# Designing a minibinder against a Flavobacteriales late embryogenesis abundant protein

The target is a late embryogenesis abundant protein from Flavobacteriales.

Target sequence: MKNLKYIAIGLGSFLGIRYLLSLKRAGEKVVIKVSGQRDQITAQGISIRIHYNIQNPTRATIKMTPPLIKLSSGGQLLASSTMQEVEIPSSVKDAKGRIIMNAFAETGNITTKILVPWLSVVAISPQLLTRLQSNDPADKVKIDIETFTQLFTMAGDYPYQEKTSVSL

Starting binder sequence: ESLMELFKKYQKELQKFDEAIQRYKKKAKEEGSEGAKKIFQEAAEQNEKLAKQYRKYLKEVRRVASQ

Structure prediction before any mutation:
Amino acid sequence: MKNLKYIAIGLGSFLGIRYLLSLKRAGEKVVIKVSGQRDQITAQGISIRIHYNIQNPTRATIKMTPPLIKLSSGGQLLASSTMQEVEIPSSVKDAKGRIIMNAFAETGNITTKILVPWLSVVAISPQLLTRLQSNDPADKVKIDIETFTQLFTMAGDYPYQEKTSVSL
Amino acid sequence: ESLMELFKKYQKELQKFDEAIQRYKKKAKEEGSEGAKKIFQEAAEQNEKLAKQYRKYLKEVRRVASQ
């Protein structure tokens, strides 16, 4: 029948196009969206609340180590994660604690808190100490948030780093 | 709050860095992936750097508080 021949050709071309598009998308990388804000000021330091949304925009399942967070200002280290693993809601972990991100999945908003001790701040400058305690918008401080993880994909395993800046 | 009470609170925070250092070192030893091992080693090294800075300033706080 003529119609079956044309249906088969049309389906084959459609599947071929979808396959080629998936190869293009397999080159896409995980996206880690990060924001941060002041949480609490105490005698010991300033607590910073960090929000993550981790997105796998690819058609392939990936695995990743729990993210490592580093905070700095002007290239000087302020704080690093104190071993609180990022809990990713609705995610499945393998036996090694690697986070499994299914195709096109995202975590939604994940929150963590990092204490920046005043002793670490003063080591950079006394002016930074004053600015971080101020509510004046002119005194806001640029803080760099770096996020590190190891990705495990069908195309290979590789390190991932995301850097973003927030004004606090 | 006295300087000695603040020093005690900072000492507790230093303990958290020490625990994090040991935890990341353990994770690095258990990790078979060289890339993931490097991530955990870097995490431990960053916490060691912060702990060293912290100990230096705790020594100065103690010196001032004893005057």
């Amino acid at each position: 029948m003529k119609n079956l021949k044309y249906i088969a050709i049309g389906l084959g071309s459609f599947l071929g196009i979808r396959y080629l598009l998936s190869l293009k998308r397999a080159g896409e990388k995980v996206v880690i969206k990060v924001s941060g804000q002041r949480d609490q000021i105490t005698a010991q330091g300033i607590s910073i609340r960090i929000h993550y949304n981790i997105q796998n925009p690819t058609r392939a399942t990936i695995k990743m180590t729990p993210p490592l967070i580093k905070l700095s200002s002007g290239g000087q280290l302020l704080a690093s994660s104190t071993m609180q693993e990022v809990e990713i809601p609705s995610s499945v972990k393998d036996a090694k604690g690697r986070i499994i991100m299914n195709a096109f999945a995202e975590t939604g908003n994940i929150t963590t808190k990092i204490l920046v001790p005043w002793l670490s701040v003063v080591a950079i400058s006394p002016q930074l100490l004053t600015r971080l305690q101020s509510n004046d918008p002119a005194d806001k401080v640029k803080i760099d948030i770096e996020t590190f993880t190891q990705l495990f994909t069908m195309a290979g395993d590789y390190p991932y780093q995301e850097k973003t800046s927030v004004s606090l | 709050e006295s300087l000695m009470e603040l020093f005690k609170k900072y000492q507790k925070e230093l303990q958290k860095f020490d625990e994090a250092i040991q935890r990341y070192k353990k994770k690095a030893k258990e990790e078979g992936s060289e890339g993931a091992k490097k991530i955990f080693q870097e995490a431990a090294e960053q916490n060691e750097k912060l702990a060293k800075q912290y100990r230096k300033y705790l020594k100065e706080v103690r010196r001032v508080a004893s005057q």

All structures and binding effects described here are predicted by computation, and none has been measured in a laboratory.

## 1. E19M and Y57I

What happens when the binder takes E19M in its first helix and Y57I in its second?

Result: Predicted affinity falls. In the starting design, E19 has no steady partner, while Y57 rests on the target's L119 and A123. The shorter, branched isoleucine may fit that nonpolar patch poorly, but the variant cannot be placed reliably on the target, and neither mutation can be blamed alone.

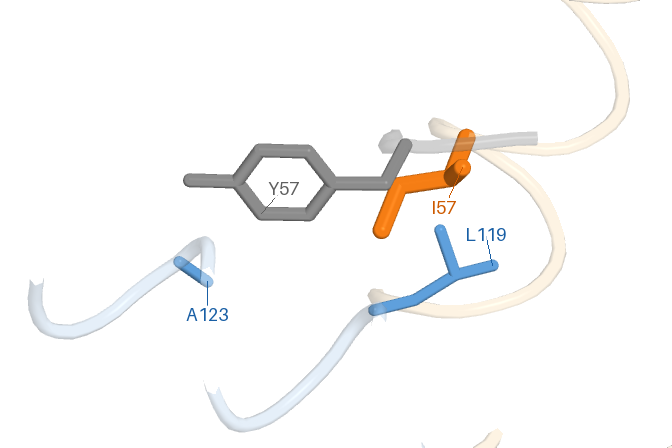
Y57I beside target residues L119 and A123, with the old side chain gray, the new one orange and the target's residues blue. Dashes in these pictures mark polar contacts in a single prediction; some don't hold up in repeat predictions, and the text doesn't count them.

## 2. N47M

How does N47M, midway along the binder's second helix, compare with the start?

Result: It is predicted to impair binding. N47 makes a hydrogen bond to the backbone of the target's S81. Methionine has no amide to supply that bond, which plausibly explains the loss, although its own position is uncertain.

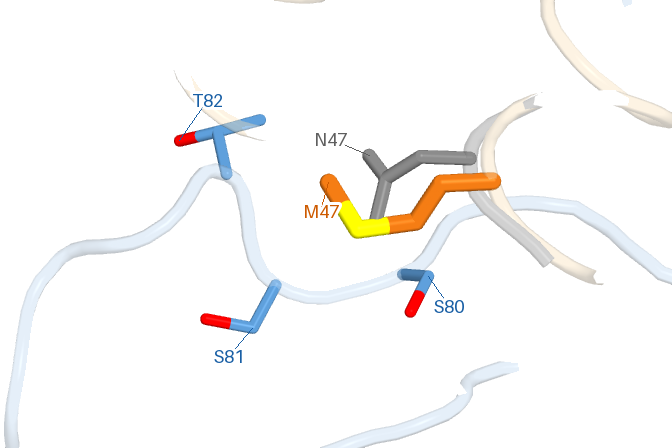
N47M overlaid on the earlier pose, near target residues S80, S81 and T82.

## 3. F17V, A36E and Y54F

What comes of spreading F17V, A36E and Y54F across both binder helices?

Result: The variant is inferior by the score. Originally F17 touches the target's T82, A36 its Q150, and Y54 its P117 and L119. The mutations remove a ring, add a charge and delete a hydroxyl. With no dependable model of the new complex, their effects cannot be separated.

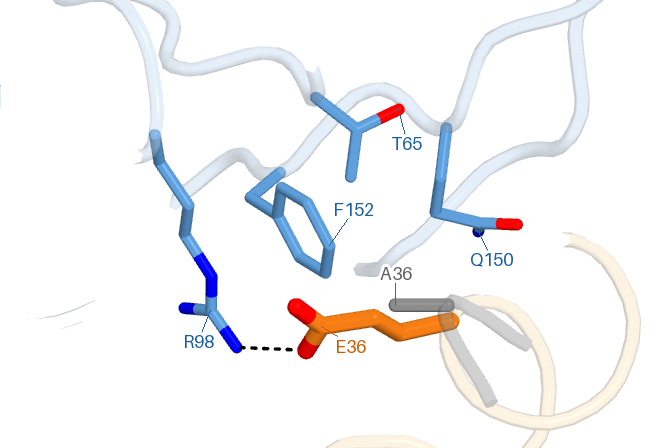
A36E with target residues T65, R98, Q150 and F152.

## 4. Q46E and N47T

Suppose two neighbors in the second helix change but stay polar, as Q46E and N47T. Which way does the prediction go?

Result: Predicted affinity drops, and the binding arrangement is unclear. Q46 lies against the target's K70 and L77, so glutamate could in principle pair with the lysine. Any such benefit may be outweighed by placing charge beside leucine, or by threonine missing the bond from N47 to the target's S81 backbone.

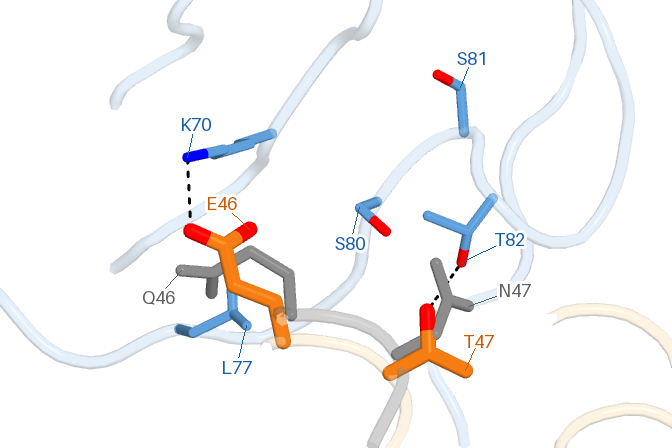
Q46E and N47T with target residues K70, L77, S80, S81 and T82.

## 5. E1D, S33P and I39D

What about E1D and S33P in the binder's loop regions, together with I39D in its second helix?

Result: These mutations are predicted to impair binding. E1 has no lasting contact, S33 meets the target's F152, and I39 sits on its T149. Aspartate at 39 may be costly to shield from water, and proline may restrict the loop, but no trustworthy placement emerges to test either idea.

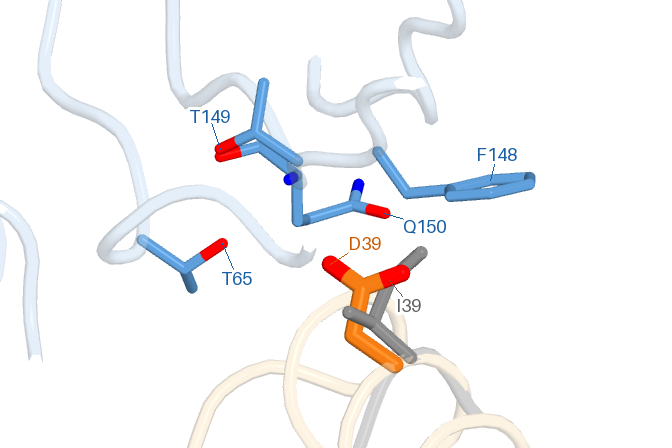
I39D overlaid on the earlier pose, near target residues T65, F148, T149 and Q150.

## 6. R23K and F40V

How does the binder respond to R23K and F40V, one in each helix?

Result: Its predicted affinity falls. R23 only grazes the target's T82 and M83, as F40 does its T65, and the variant's position is unresolved, so contacts do not explain the loss. Shrinking phenylalanine could perhaps loosen the binder's own fold.

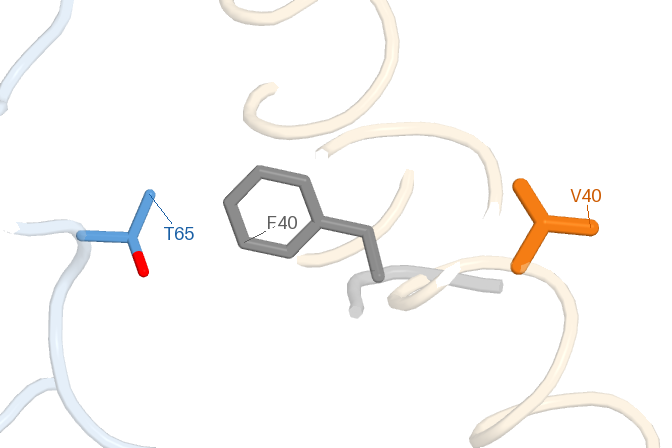
F40V overlaid on the earlier pose, near target residue T65.

## 7. Y54M

What does Y54M, in the second helix, do by itself?

Result: The variant is inferior to the start by the score. Y54 covers the target's P117 and L119, and aromatic rings often sit well against proline. Flexible methionine may hold this patch less firmly in the starting design, though its contacts cannot be assigned.

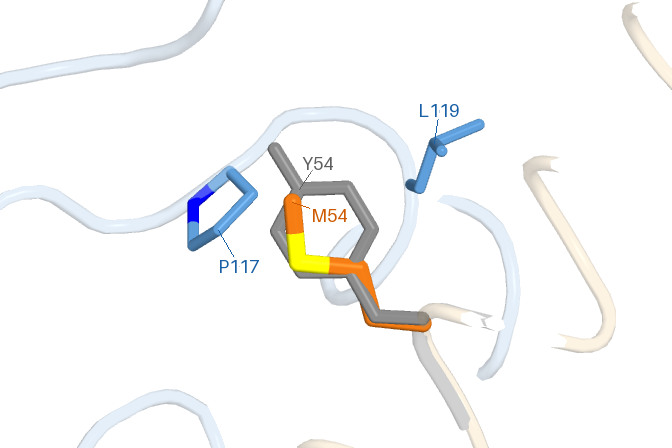
Y54M overlaid on the earlier pose, near target residues P117 and L119.

## 8. N47I and Y54L

And if the second helix takes two aliphatic side chains, through N47I and Y54L?

Result: Predicted affinity declines, with no well-defined complex. Isoleucine cannot reproduce the side-chain hydrogen bond from N47 to the target's S81, which may be enough to explain the decline. The effect of leucine facing the target's P117 and L119 is not isolated.

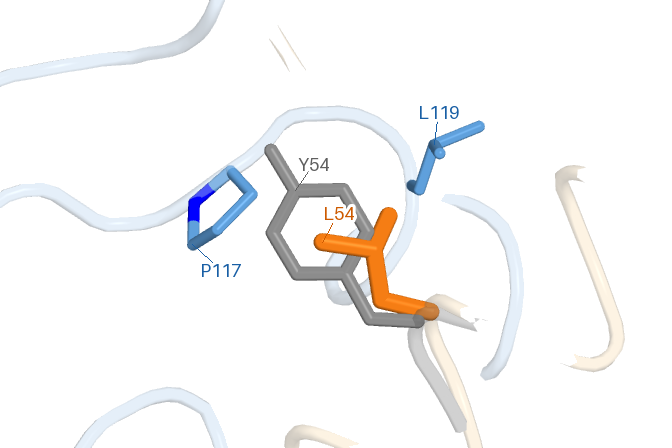
Y54L overlaid on the earlier pose, near target residues P117 and L119.

## 9. Y24S, I39S and N47S

What follows when Y24S, I39S and N47S put serine at three helical positions?

Result: The set is predicted to impair binding. The original residues reach the target's M83, T149 and S81 backbone, respectively. Serine is probably too short to stand in for them all, and it is a weak helix former. Where this variant would sit remains uncertain.

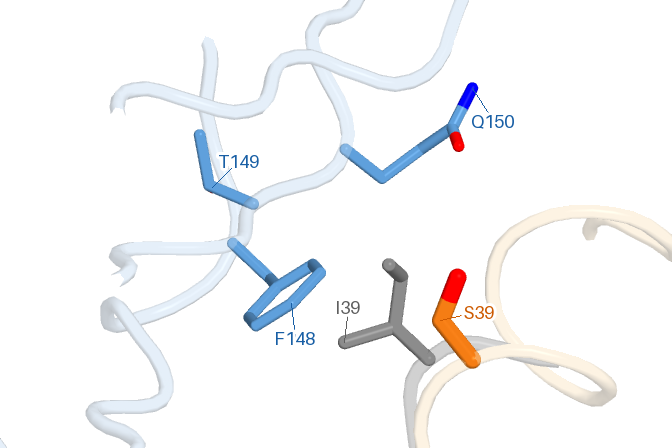
I39S overlaid on the earlier pose, near target residues F148, T149 and Q150.

## 10. E31R and L50E

How do E31R, in the binder's connecting loop, and L50E, in its second helix, fare together?

Result: The pair is inferior by the score and yields no reliable geometry. E31 forms a salt bridge with the target's R98, while L50 nestles against its L77, A79 and S80. Arginine would bring like charges together and glutamate would put charge on a largely nonpolar surface, so either could be responsible.

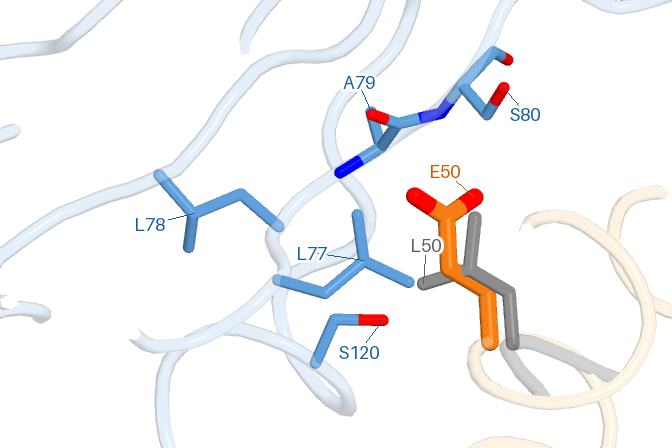
L50E overlaid on the earlier pose, near target residues L77, L78, A79, S80 and S120.

## 11. A20P and E31R

What if E31R comes with A20P, in the first helix, instead?

Result: Predicted affinity falls, so the start remains the best design so far. A20 touches the target's M83, and proline there could kink the helix. The charge reversal again rules out the salt bridge to the target's R98. Both explanations are inferences, since the new complex is poorly defined.

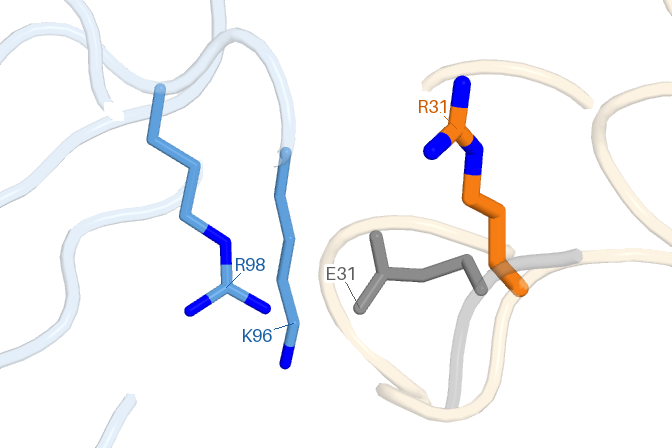
E31R with target residues K96 and R98.

## 12. I39F, F40Y and Y57M

Where do I39F, F40Y and Y57M, all in the second helix, take the design?

Result: Predicted affinity rises, and all three are carried forward. Whereas I39 rests on the target's T149, F39 spreads across its T65, L68, F148, T149 and Q150. Y40 settles onto target T65, which F40 only brushes, and M57 retains contact with target L119 and A123.

The binder's S33 and A36 lose their contacts with target F152 and Q150. The broad ring at 39 plausibly more than compensates, but the gain belongs to the set.

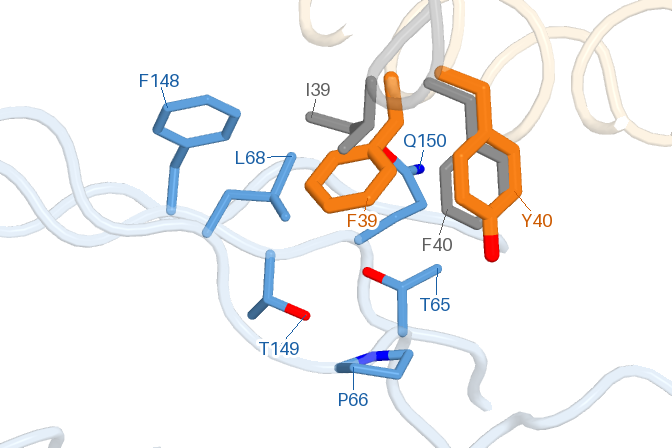
I39F and F40Y with target residues T65, P66, L68, F148, T149 and Q150.

## 13. Q53R and L58W

On this new background, what is the effect of Q53R and L58W, farther along the second helix?

Result: They are predicted to improve binding, and both join the best design so far. Q53 has no steady partner, but R53 hydrogen-bonds to the target's L77 backbone and lies against its A123 and I124. W58 rests on target L119, which L58 scarcely reaches, and the binder's E13 gains contact with target P117. The larger side chains seem to bridge gaps, though their separate shares are unknown.

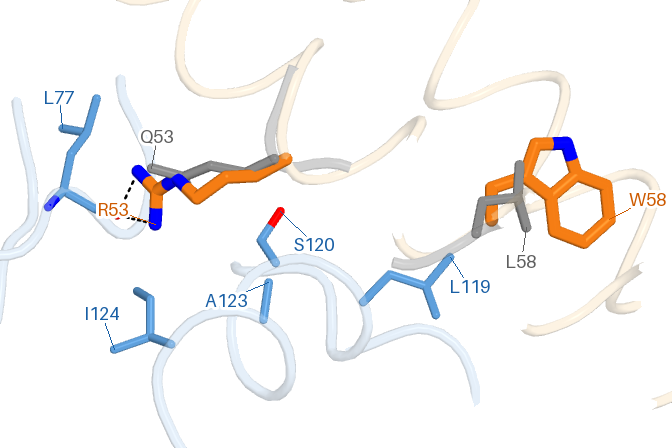
Q53R and L58W with target residues L77, L119, S120, A123 and I124.

## 14. A20K, Y40F and N47D

What happens when A20K and N47D, one in each helix, accompany the reversion Y40F?

Result: The variant is inferior by the score and is not kept. K20 touches the target's M83 as well as the T82 that A20 now meets, and F40 stays on target T65. N47, which in this background lies against and hydrogen-bonds to target T82, gives way to an aspartate bonded to target S80. The binder's E13 leaves target P117. Partly burying new charges may cost more than the new contacts return.

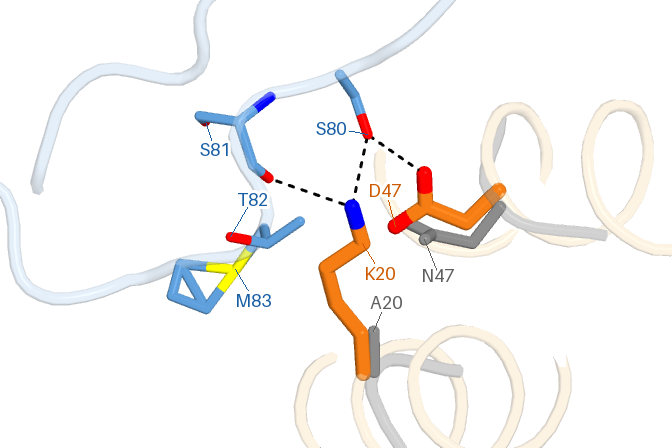
A20K and N47D with target residues S80, S81, T82 and M83.

## 15. M57Y and W58L

How much changes when M57Y and W58L restore two starting residues in the second helix?

Result: Predicted affinity falls sharply. M57 spans the target's L119, V122 and A123, whereas Y57 reaches only L119, and L58 loses the hold that W58 has on that same leucine. Binder E13 and R53 also part from target P117 and I124, respectively. Covering this nonpolar target helix appears to matter greatly, and M57 and W58 stay.

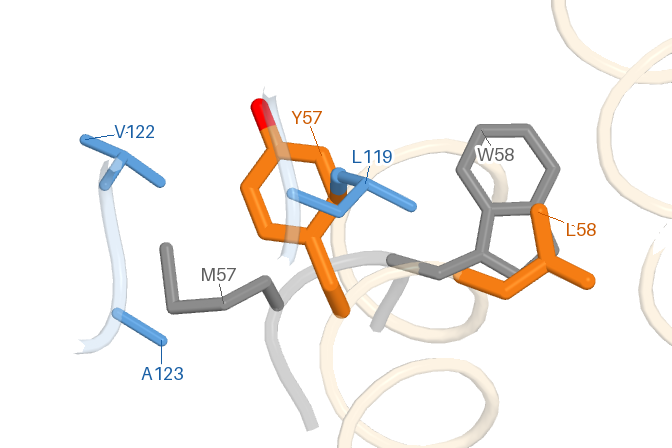
M57Y and W58L with target residues L119, V122 and A123.

## 16. A20T, Y24R and Y40M

What should we expect from A20T and Y24R in the first helix, with Y40M in the second?

Result: They are predicted to impair binding severely. In the best design so far, A20 meets the target's T82, Y24 its L68 and T82, and Y40 its T65. Trading two rings for flexible chains, one charged, may undo this packing, but the variant has no credible bound structure to confirm it.

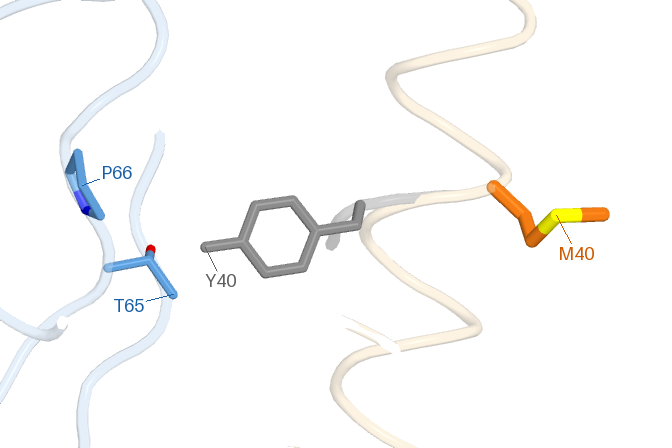
Y40M overlaid on the earlier pose, near target residues T65 and P66.

## 17. Q46N

What does Q46N do, shortening a second-helix side chain by one methylene group?

Result: Predicted affinity rises greatly, and the mutation is kept. Q46 by now only skims the target's K70, L77 and S80, whereas N46 fits against them and hydrogen-bonds to S80. The shorter side chain apparently places its amide better.

Elsewhere, binder K16 gains contact with target T82 and a salt bridge to target E85, and binder Y24 bonds to the target's M83 backbone, while binder N47 stops resting on T82. Part of the gain may therefore come from a wider settling of the interface.

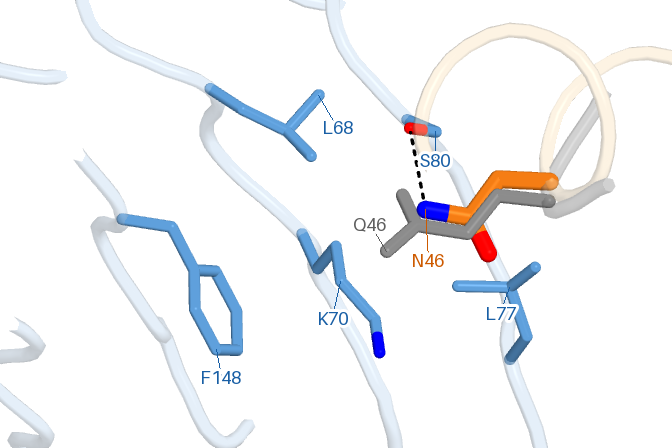
Q46N with target residues L68, K70, L77, S80 and F148.

## 18. E1M, K27L and Y54L

How does the binder fare with E1M at its tip, K27L in its first helix and Y54L in its second?

Result: Predicted affinity is essentially unchanged, and the mutations are not adopted. M1, like E1, hardly reaches the target's A43. L27 keeps contact with target M83 but loses the lysine's bond to the target's K96 backbone. L54 still covers target P117 and L119, so a ring seems dispensable in this setting.

Binder L6, K9 and Y10 gain interactions with target Q44, while Y40 and M57 lose target M83 and V122, respectively. Gains and losses may cancel.

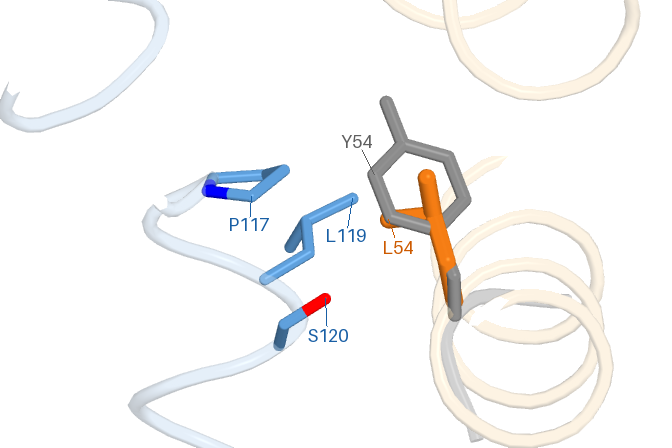
Y54L with target residues P117, L119 and S120.

## What this target wants from a binder

The best design overall is variant 17, which carries I39F, F40Y, Q46N, Q53R, Y57M and L58W and is far superior to the start by the score.

Final binder sequence: ESLMELFKKYQKELQKFDEAIQRYKKKAKEEGSEGAKKFYQEAAENNEKLAKRYRKMWKEVRRVASQ

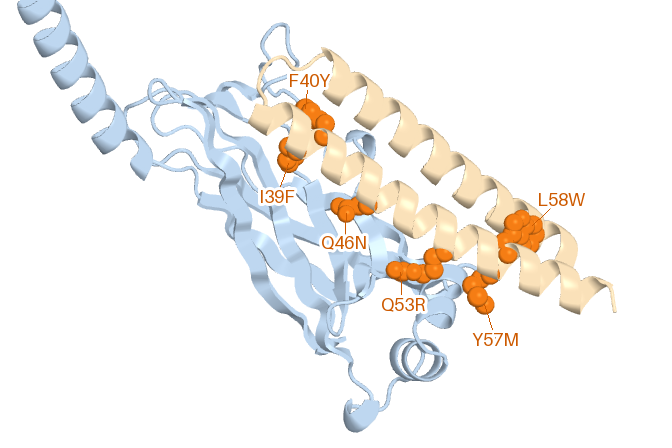
The whole final complex, with the target pale blue, the binder pale orange and side chains that differ from the start as orange spheres.

The predictions favor nonpolar coverage at both ends of the binder's second helix. Aromatic F39 and Y40 meet the target around T65, with F39 extending to L68 and F148 through Q150, while M57 and W58 cover the target helix around L119. The evidence for both pairs comes from combined mutations.

Between them, the predictions favor a nonpolar L50 flanked by well-placed hydrogen bonds, from a long arginine at 53 to the target's L77 backbone and from a short amide at 46 to its S80. Only Q46N is a gain traced to a single mutation. Position 54 suits tyrosine, with leucine apparently tolerated in the improved design. Elsewhere, binder Y24 bonds to the target's backbone, and K16 and E31 complement the target's E85 and R98.

The predictions disfavor methionine at 54 in the starting design, and every variant that replaces N47. On the weaker evidence of combined mutations, they also argue against small polar residues at 39, losing the ring at 24 or 40, negative charge at 50, positive charge at 31, and proline at 20 or 33.